The target was a DUF86 domain-containing protein from Eggerthellaceae. Its binding site was largely helical, with nonpolar side chains bordered by charged ones, and its partner was a 65-residue minibinder with an N-terminal loop and two helices.

Target sequence: MRNPEAIECIELMVPLCDIVSDRIARYSMSRESVCLNDDHLDLLLMPIFQIGELIGGGGYLDALQELYPSDMWVQAYGMRNRIAHGYAKLKPAIVWETAITSIPALRELCLRLLED

Starting binder sequence: NLPGPGENLSPEELHEAKERIGAFAEAFRAELEEEGGEDNEASQGIAAFFSALYQEISKEEEANA

The two are predicted to dock like this:
């Protein structure tokens, strides 16, 4: 049995992950540019924030836990909440590392979950 | 290092991403504590997600042994 609500959420996350990669390429971003240019920072942070908002604010937490029990779902929503409260003090370097490591890895996990 | 839009990670690239995520999360959390971690709530939230994702990738890697 596959949870169709959880599958719907995962299908929506994949395009959000792709936005990160697309923007890095489209604007020729680098670690330095994200650290020095607030526009680059915001362009990457928005889809990262939206992933957490989708999972928690979209109401998918219970369905995701049923399909794939993991603390990462709650932590993604916690990340979104902390970004909303602490944006001004956010270290740009962590946004860059998230964009180039965590987001591709999340996308791969999402694709594997969709194949099950 | 960054895959292009829509590219899937190979098993080797996923392993490297896992190693980088784990090493970065540990080092970055130490930096946040030194710089007054209370003022970096957003960065801490992202780091917590790193750690949770690292655990899931580690489970998937072991299952693929």
């Amino acid at each position: 049995m596959r949870n169709p609500e959880a599958i719907e959420c995962i299908e929506l996350m994949v395009p959000l992950c792709d936005i990160v990669s697309d923007r890095i390429a489209r604007y020729s971003m680098s670690r330095e540019s994200v650290c020095l240019n607030d526009d680059h920072l915001d362009l990457l942070l928005m889809p990262i924030f939206q992933i957490g908002e989708l999972i928690g604010g979209g109401g998918y937490l219970d369905a995701l836990q049923e399909l794939y029990p993991s603390d990462m779902w709650v932590q993604a929503y916690g990340m979104r909440n902390r970004i909303a409260h602490g944006y001004a003090k956010l270290k740009p370097a962590i946004v860059w590392e998230t964009a180039i490591t965590s987001i591709p890895a999340l996308r791969e996990l999402c694709l594997r979950l969709l194949e099950d | 290092n960054l895959p292009g839009p829509g590219e899937n990670l190979s098993p080797e690239e996923l392993h490297e991403a896992k190693e980088r995520i784990g090493a970065f999360a540990e080092a970055f959390r130490a930096e946040l504590e030194e710089e007054g971690g209370e003022d970096n709530e957003a960065s801490q939230g992202i780091a917590a997600f790193f750690s949770a994702l690292y655990q899931e990738i580690s489970k998937e890697e072991e299952a693929n042994a």

The binder's second helix laid Ile46, Phe49, Phe50 and Leu53 against a target surface that included Met79, Ile94 and Leu106. Its first helix formed salt bridges with the target's Lys91 and Glu97. All structures and binding outcomes described here were computed, and none was measured. Each mutant carried one substitution in the best design so far, initially the starting binder.

The first mutant had aspartate in place of Gln44, a second-helix residue that only grazed the target's Arg82. Against the starting design, it was at a disadvantage in predicted binding. No reliable bound structure emerged, and the faint original contact did little to explain the loss.

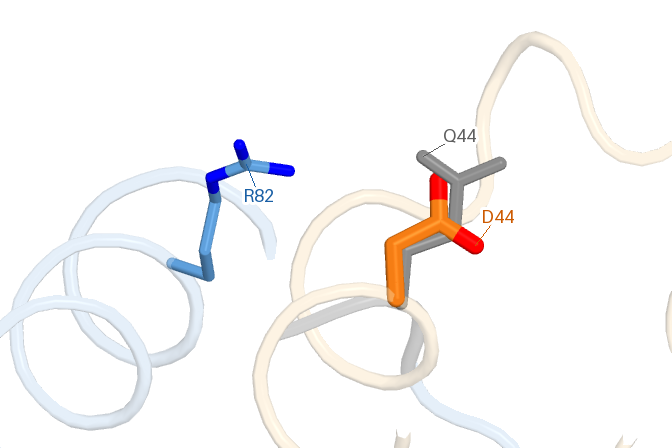
Aspartate in place of Gln44 near target Arg82, with the old side chain gray, the new one orange and the target's residues blue. In every panel, a dashed line is a polar contact in that particular model; only those that persist from model to model count as bonds in the text.

The neighbouring mutant had asparagine in place of Gly45, which lay in marginal contact with the target's Met79 and Arg82. With this substitution, predicted binding weakened. The binder could not be placed with confidence, but glycine has no side chain, and adding one may have crowded the target helix.

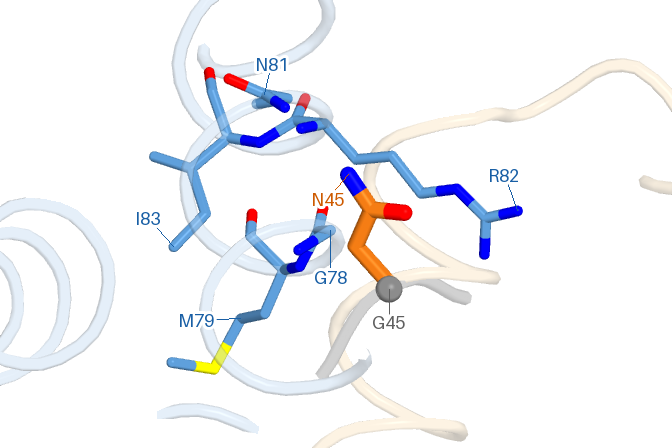
Asparagine in place of Gly45, overlaid on the earlier design's pose, with target Met79, Arg82 and Ile83.

Arginine in place of Ala52 changed a second-helix residue that rested against the target's Met72 and Gln75. According to the prediction, this mutant bound less well than the starting design. Its bound arrangement was uncertain; a long, charged side chain plausibly suited this spot less than a methyl group did.

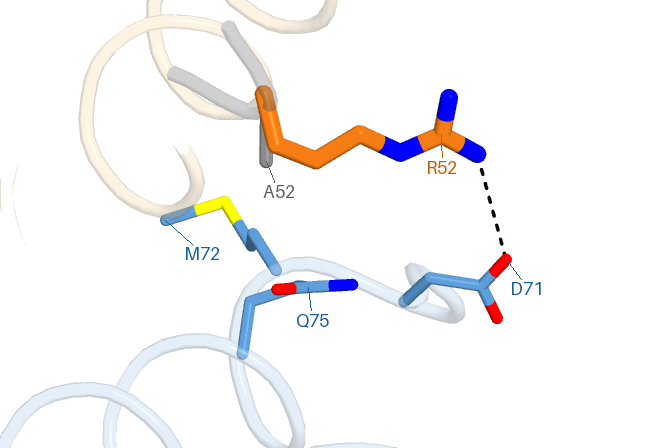
Arginine in place of Ala52, with target Asp71, Met72 and Gln75.

Aspartate in place of Glu41 altered the beginning of the second helix, where the glutamate lay against the target's Arg82. Introducing it lowered the computed affinity, and no dependable complex was obtained. Because the charge was conserved, the shorter reach of aspartate was a possible cause.

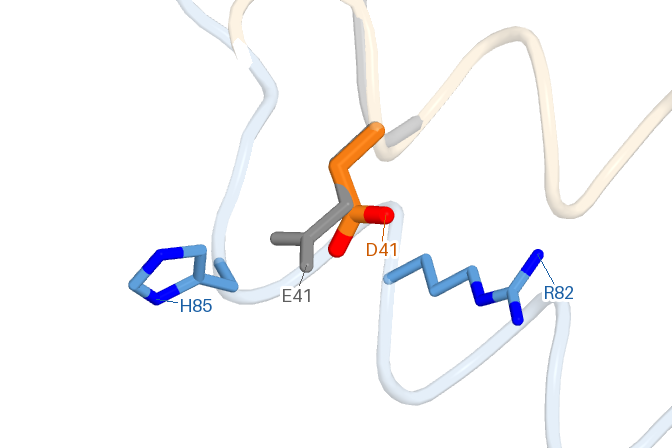
Aspartate in place of Glu41, with target Arg82 and His85.

In the first helix, methionine in place of Phe28 exchanged a ring that contacted the target's Lys91 and Ile94 for a flexible chain. Predicted binding after this substitution was reduced. The new contacts could not be established, although the flat ring may have offered a firmer packing surface.

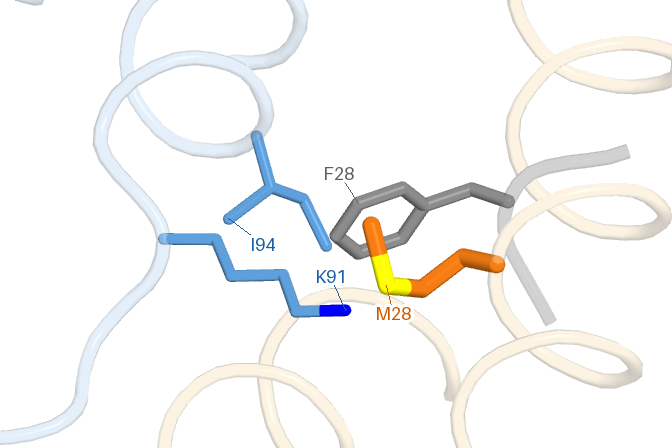
Methionine in place of Phe28, with target Lys91 and Ile94.

Lysine was tried in place of Ala47, which just brushed the target's Ile94 from the second helix. Binding dropped, according to the model, and the starting design remained the best so far. The mutant had no well-defined placement, but a charge beside a nonpolar isoleucine would probably have been costly to bury.

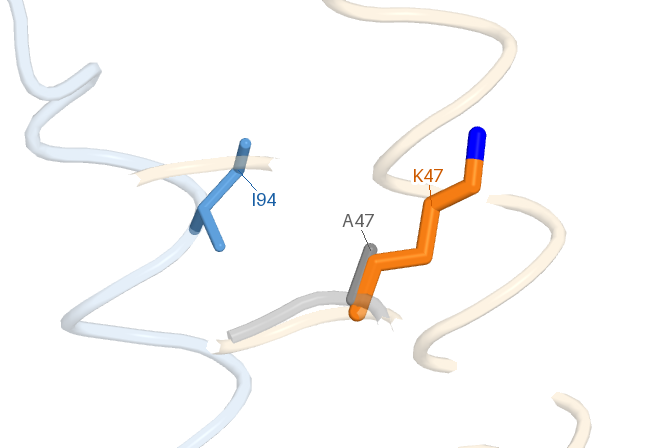
Lysine in place of Ala47, with target Ile94.

Tyrosine in place of Glu60 changed the far end of the second helix, where the glutamate hydrogen-bonded to the target's Tyr68 and touched its Leu109. Against the starting design, the mutant held a large predicted advantage, and it became the best design so far. The tyrosine gave up that hydrogen bond and packed against the target's Leu109 and Arg112. Its ring probably covered the leucine and the arginine's hydrocarbon stem better than glutamate could, though contacts also shifted elsewhere.

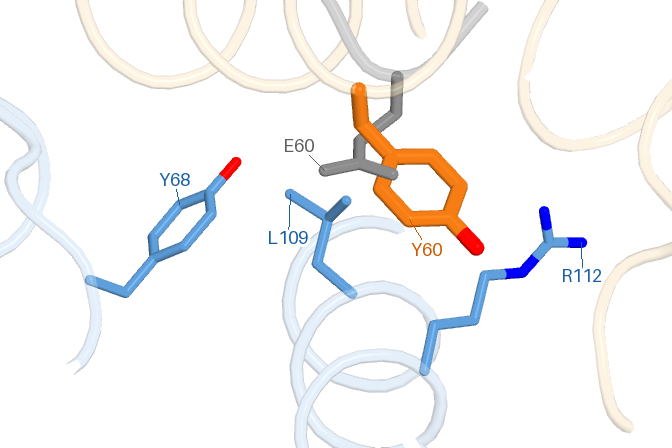
Tyrosine in place of Glu60, with target Tyr68, Leu109 and Arg112.

Leucine in place of Phe49 altered the middle of the same helix, where the ring met the target's Gln75, Ala76 and Met79. With leucine, predicted binding weakened sharply. It reached the same residues, but the binder's Ile46 lost contact with target Met79, and the first helix lost contacts with target Thr101 and Ser102. The smaller side chain probably filled the space less completely, despite having the same neighbours.

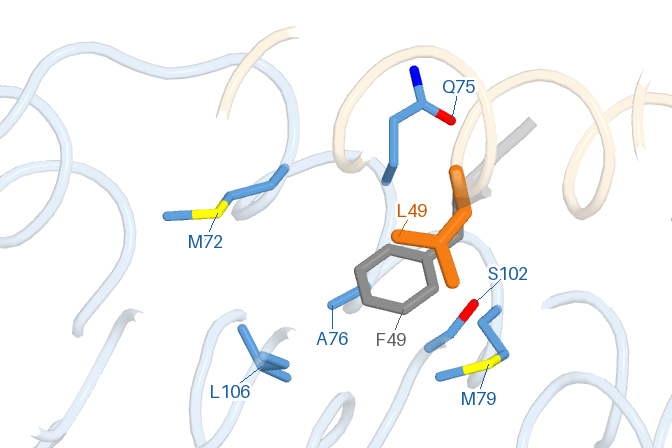
Leucine in place of Phe49, with target Gln75, Ala76 and Met79.

Another mutant had tyrosine in place of Glu41, which in the best design so far formed a salt bridge with the target's Arg82. According to the prediction, it bound about as well as that design, and it was not kept. The ring lay against the target's Arg82 and His85, so packing may have compensated for the lost ion pair. Together with the aspartate result, this suggested that reach mattered more than charge here.

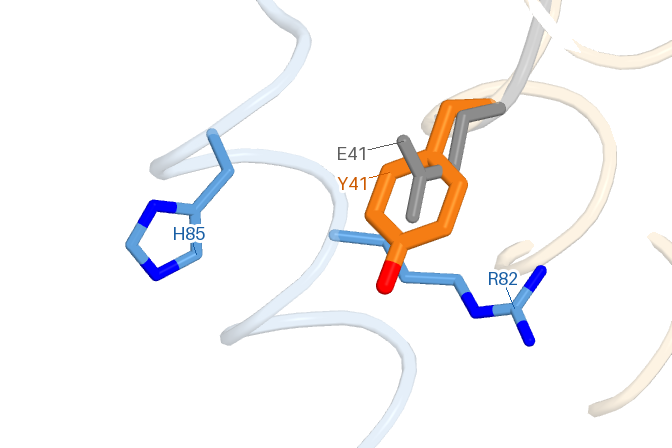
Tyrosine in place of Glu41, with target Arg82 and His85.

Isoleucine in place of Ala47 enlarged the side chain that had scarcely reached the target's Ile94. Introducing it raised the predicted affinity, and it was carried forward with Tyr60. The new residue packed directly against target Ile94, while the binder's Phe50 lost that contact. The contrast with lysine suggested that the position accepted extra bulk when it was nonpolar.

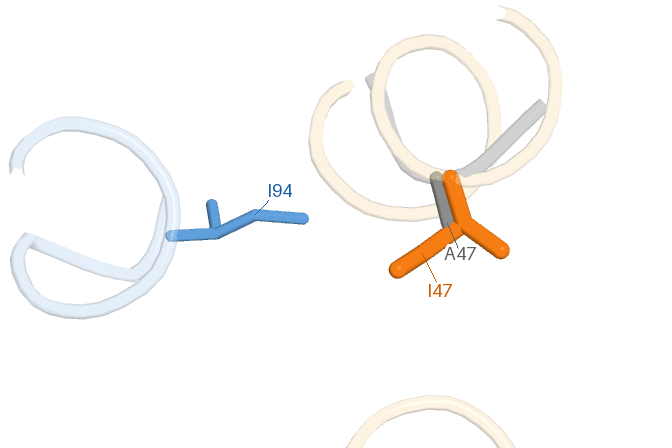
Isoleucine in place of Ala47, with target Ile94.

Leucine in place of Phe49 was then examined with Ile47 present, in a design whose phenylalanine still contacted the target's Gln75, Ala76 and Met79. Computed binding after the substitution was again greatly reduced. Leucine retained target Gln75 and Met79 but no longer reached Ala76, supporting the inference that this surface needed the breadth of the ring.

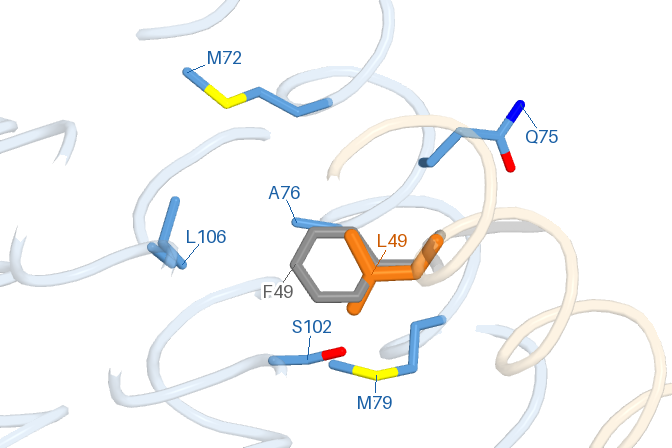
Leucine in place of Phe49, with target residues including Met72, Gln75, Ala76 and Met79.

Arginine was tried in place of Lys59, a residue late in the second helix that skimmed the target's Pro69. Binding held steady in the model, and lysine was retained. Arginine made only glancing contacts with the target's Pro69, Ser70 and Asp71, consistent with a peripheral position where either positive side chain served.

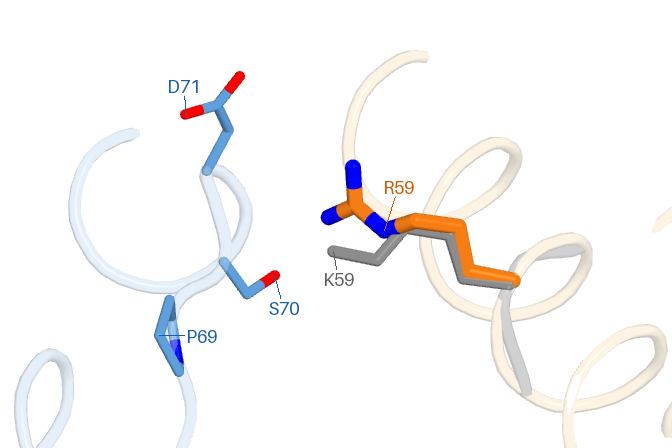
Arginine in place of Lys59, with target Pro69, Ser70 and Asp71.

Glutamate in place of Gly37 added a side chain to the loop between the binder's helices, at a position without persistent target contact. Compared with the best design so far, the predicted advantage went to the mutant, and Glu37 joined Ile47 and Tyr60. It formed a salt bridge with the target's Lys91, which also paired with the binder's Glu35. Better charge complementarity was the likely reason, although other contacts changed too: the binder's Gly6 gained a backbone hydrogen bond to target Asp18, and its Ser43 lost a bond to the backbone of target Lys91.

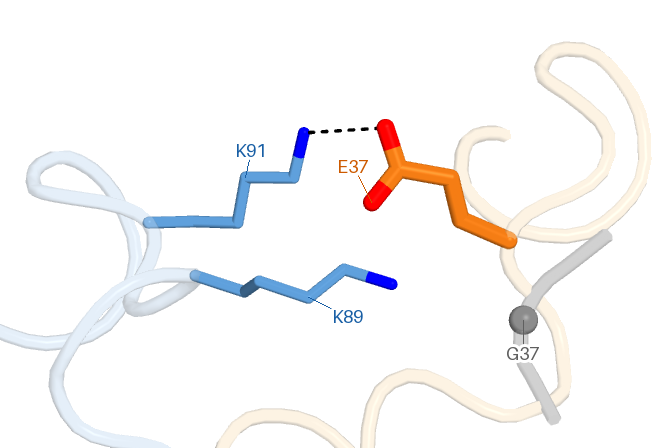
Glutamate in place of Gly37, with target Lys89 and Lys91.

Tyrosine in place of Leu9 changed an N-terminal loop residue that lay against the target's Pro104 and Glu108 and made a backbone hydrogen bond to the latter. With tyrosine, modelled binding weakened. Those contacts persisted, and a backbone hydrogen bond to target Arg112 appeared, but nearby binder residues lost their hold on target Asp18, Asp22 and Ala105. Accommodating the ring may have displaced the loop.

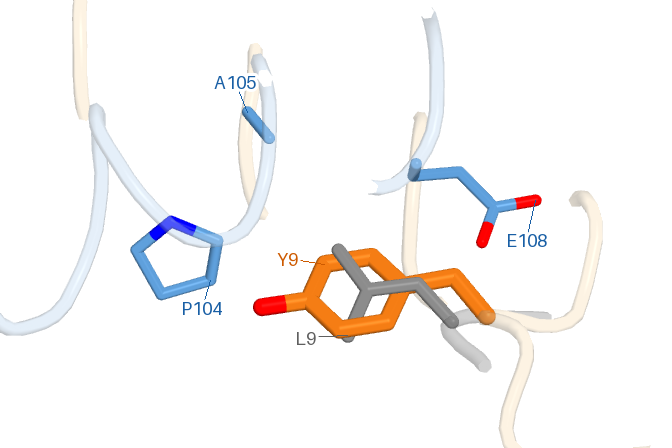
Tyrosine in place of Leu9, with target Pro104, Ala105 and Glu108.

In the same loop, arginine in place of Pro3 changed a residue that lightly touched the target's Ser21. According to the prediction, the mutant bound much like the best design so far, and it was set aside. Arginine found no lasting partner. The loop's contacts with target Asp18 and Asp22 disappeared here too, so their loss alone probably did not explain the Tyr9 result.

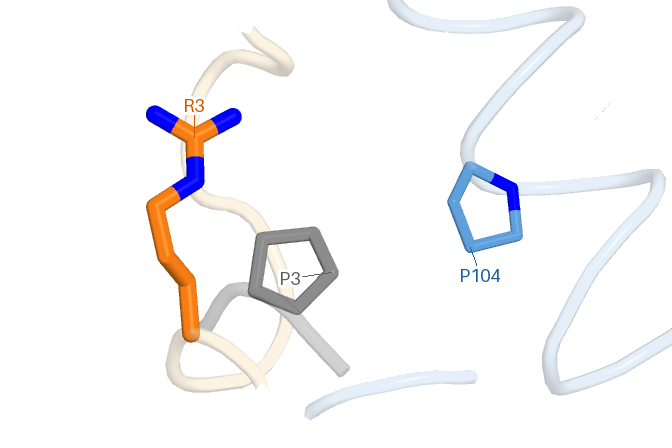
Arginine in place of Pro3, with target Pro104.

Leucine in place of Phe24 removed a first-helix ring that rested on the target's Ile94 and Glu97. Introducing it left the expected affinity about the same, and phenylalanine stayed. Leucine kept only the Glu97 contact, while the binder's Phe28 traded target Lys91 for Ala93 and Glu97. This neighbouring ring may have made up for the lost packing.

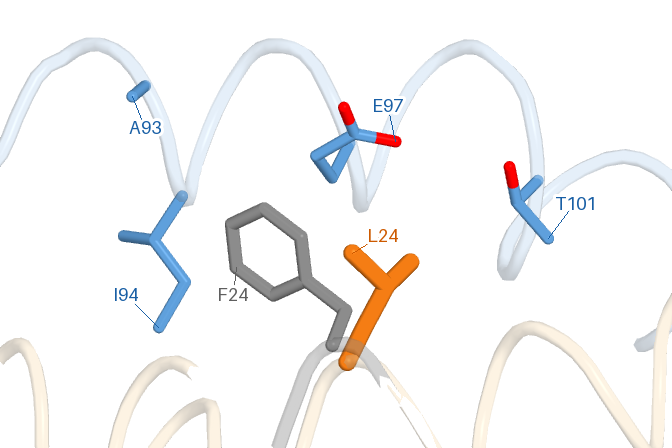
Leucine in place of Phe24, with target Ala93, Ile94, Glu97 and Thr101.

Methionine in place of Ile57 altered a second-helix residue seated against the target's Leu109. Predicted binding after this substitution was greatly reduced. Methionine contacted target Ala105 instead, suggesting that the compact, branched isoleucine fitted against Leu109 in a way the flexible chain did not.

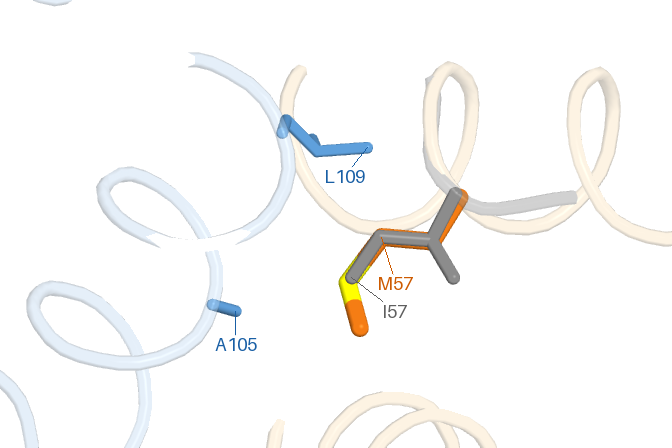
Methionine in place of Ile57, with target Ala105 and Leu109.

The best design overall carried glutamate in place of Gly37, isoleucine in place of Ala47 and tyrosine in place of Glu60. It was predicted to bind far better than the starting design, through a confidently modelled interface in which its Tyr60 also hydrogen-bonded to target Arg112.

Final binder sequence: NLPGPGENLSPEELHEAKERIGAFAEAFRAELEEEGEEDNEASQGIIAFFSALYQEISKYEEANA

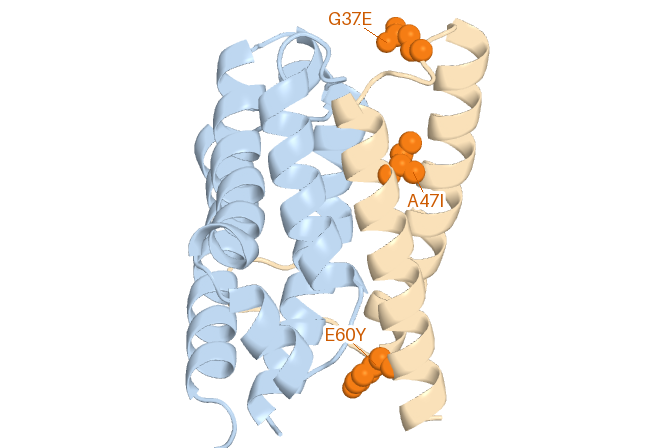
The whole final complex, with the target pale blue, the binder pale orange and the side chains that differ from the start as orange spheres.

The predictions favoured a binder whose second helix supplied closely fitted nonpolar packing. That meant phenylalanine at position 49 against target Gln75, Ala76 and Met79, isoleucine at 47 against target Ile94, and isoleucine at 57 with tyrosine at 60 around target Leu109. Outside that helix, they favoured leucine at binder position 9, phenylalanine at 28 and glutamate at 37, facing target Lys91. Binder position 41 accepted glutamate or tyrosine, and positions 3, 24 and 59 tolerated the alternatives tried.

The computed results argued against aspartate at binder positions 41 and 44, lysine at 47, and the larger polar residues tried in place of Gly45 and Ala52. The heaviest predicted penalties came from leucine at 49 and methionine at 57, where keeping a side chain nonpolar appeared to be insufficient unless its shape also matched the target.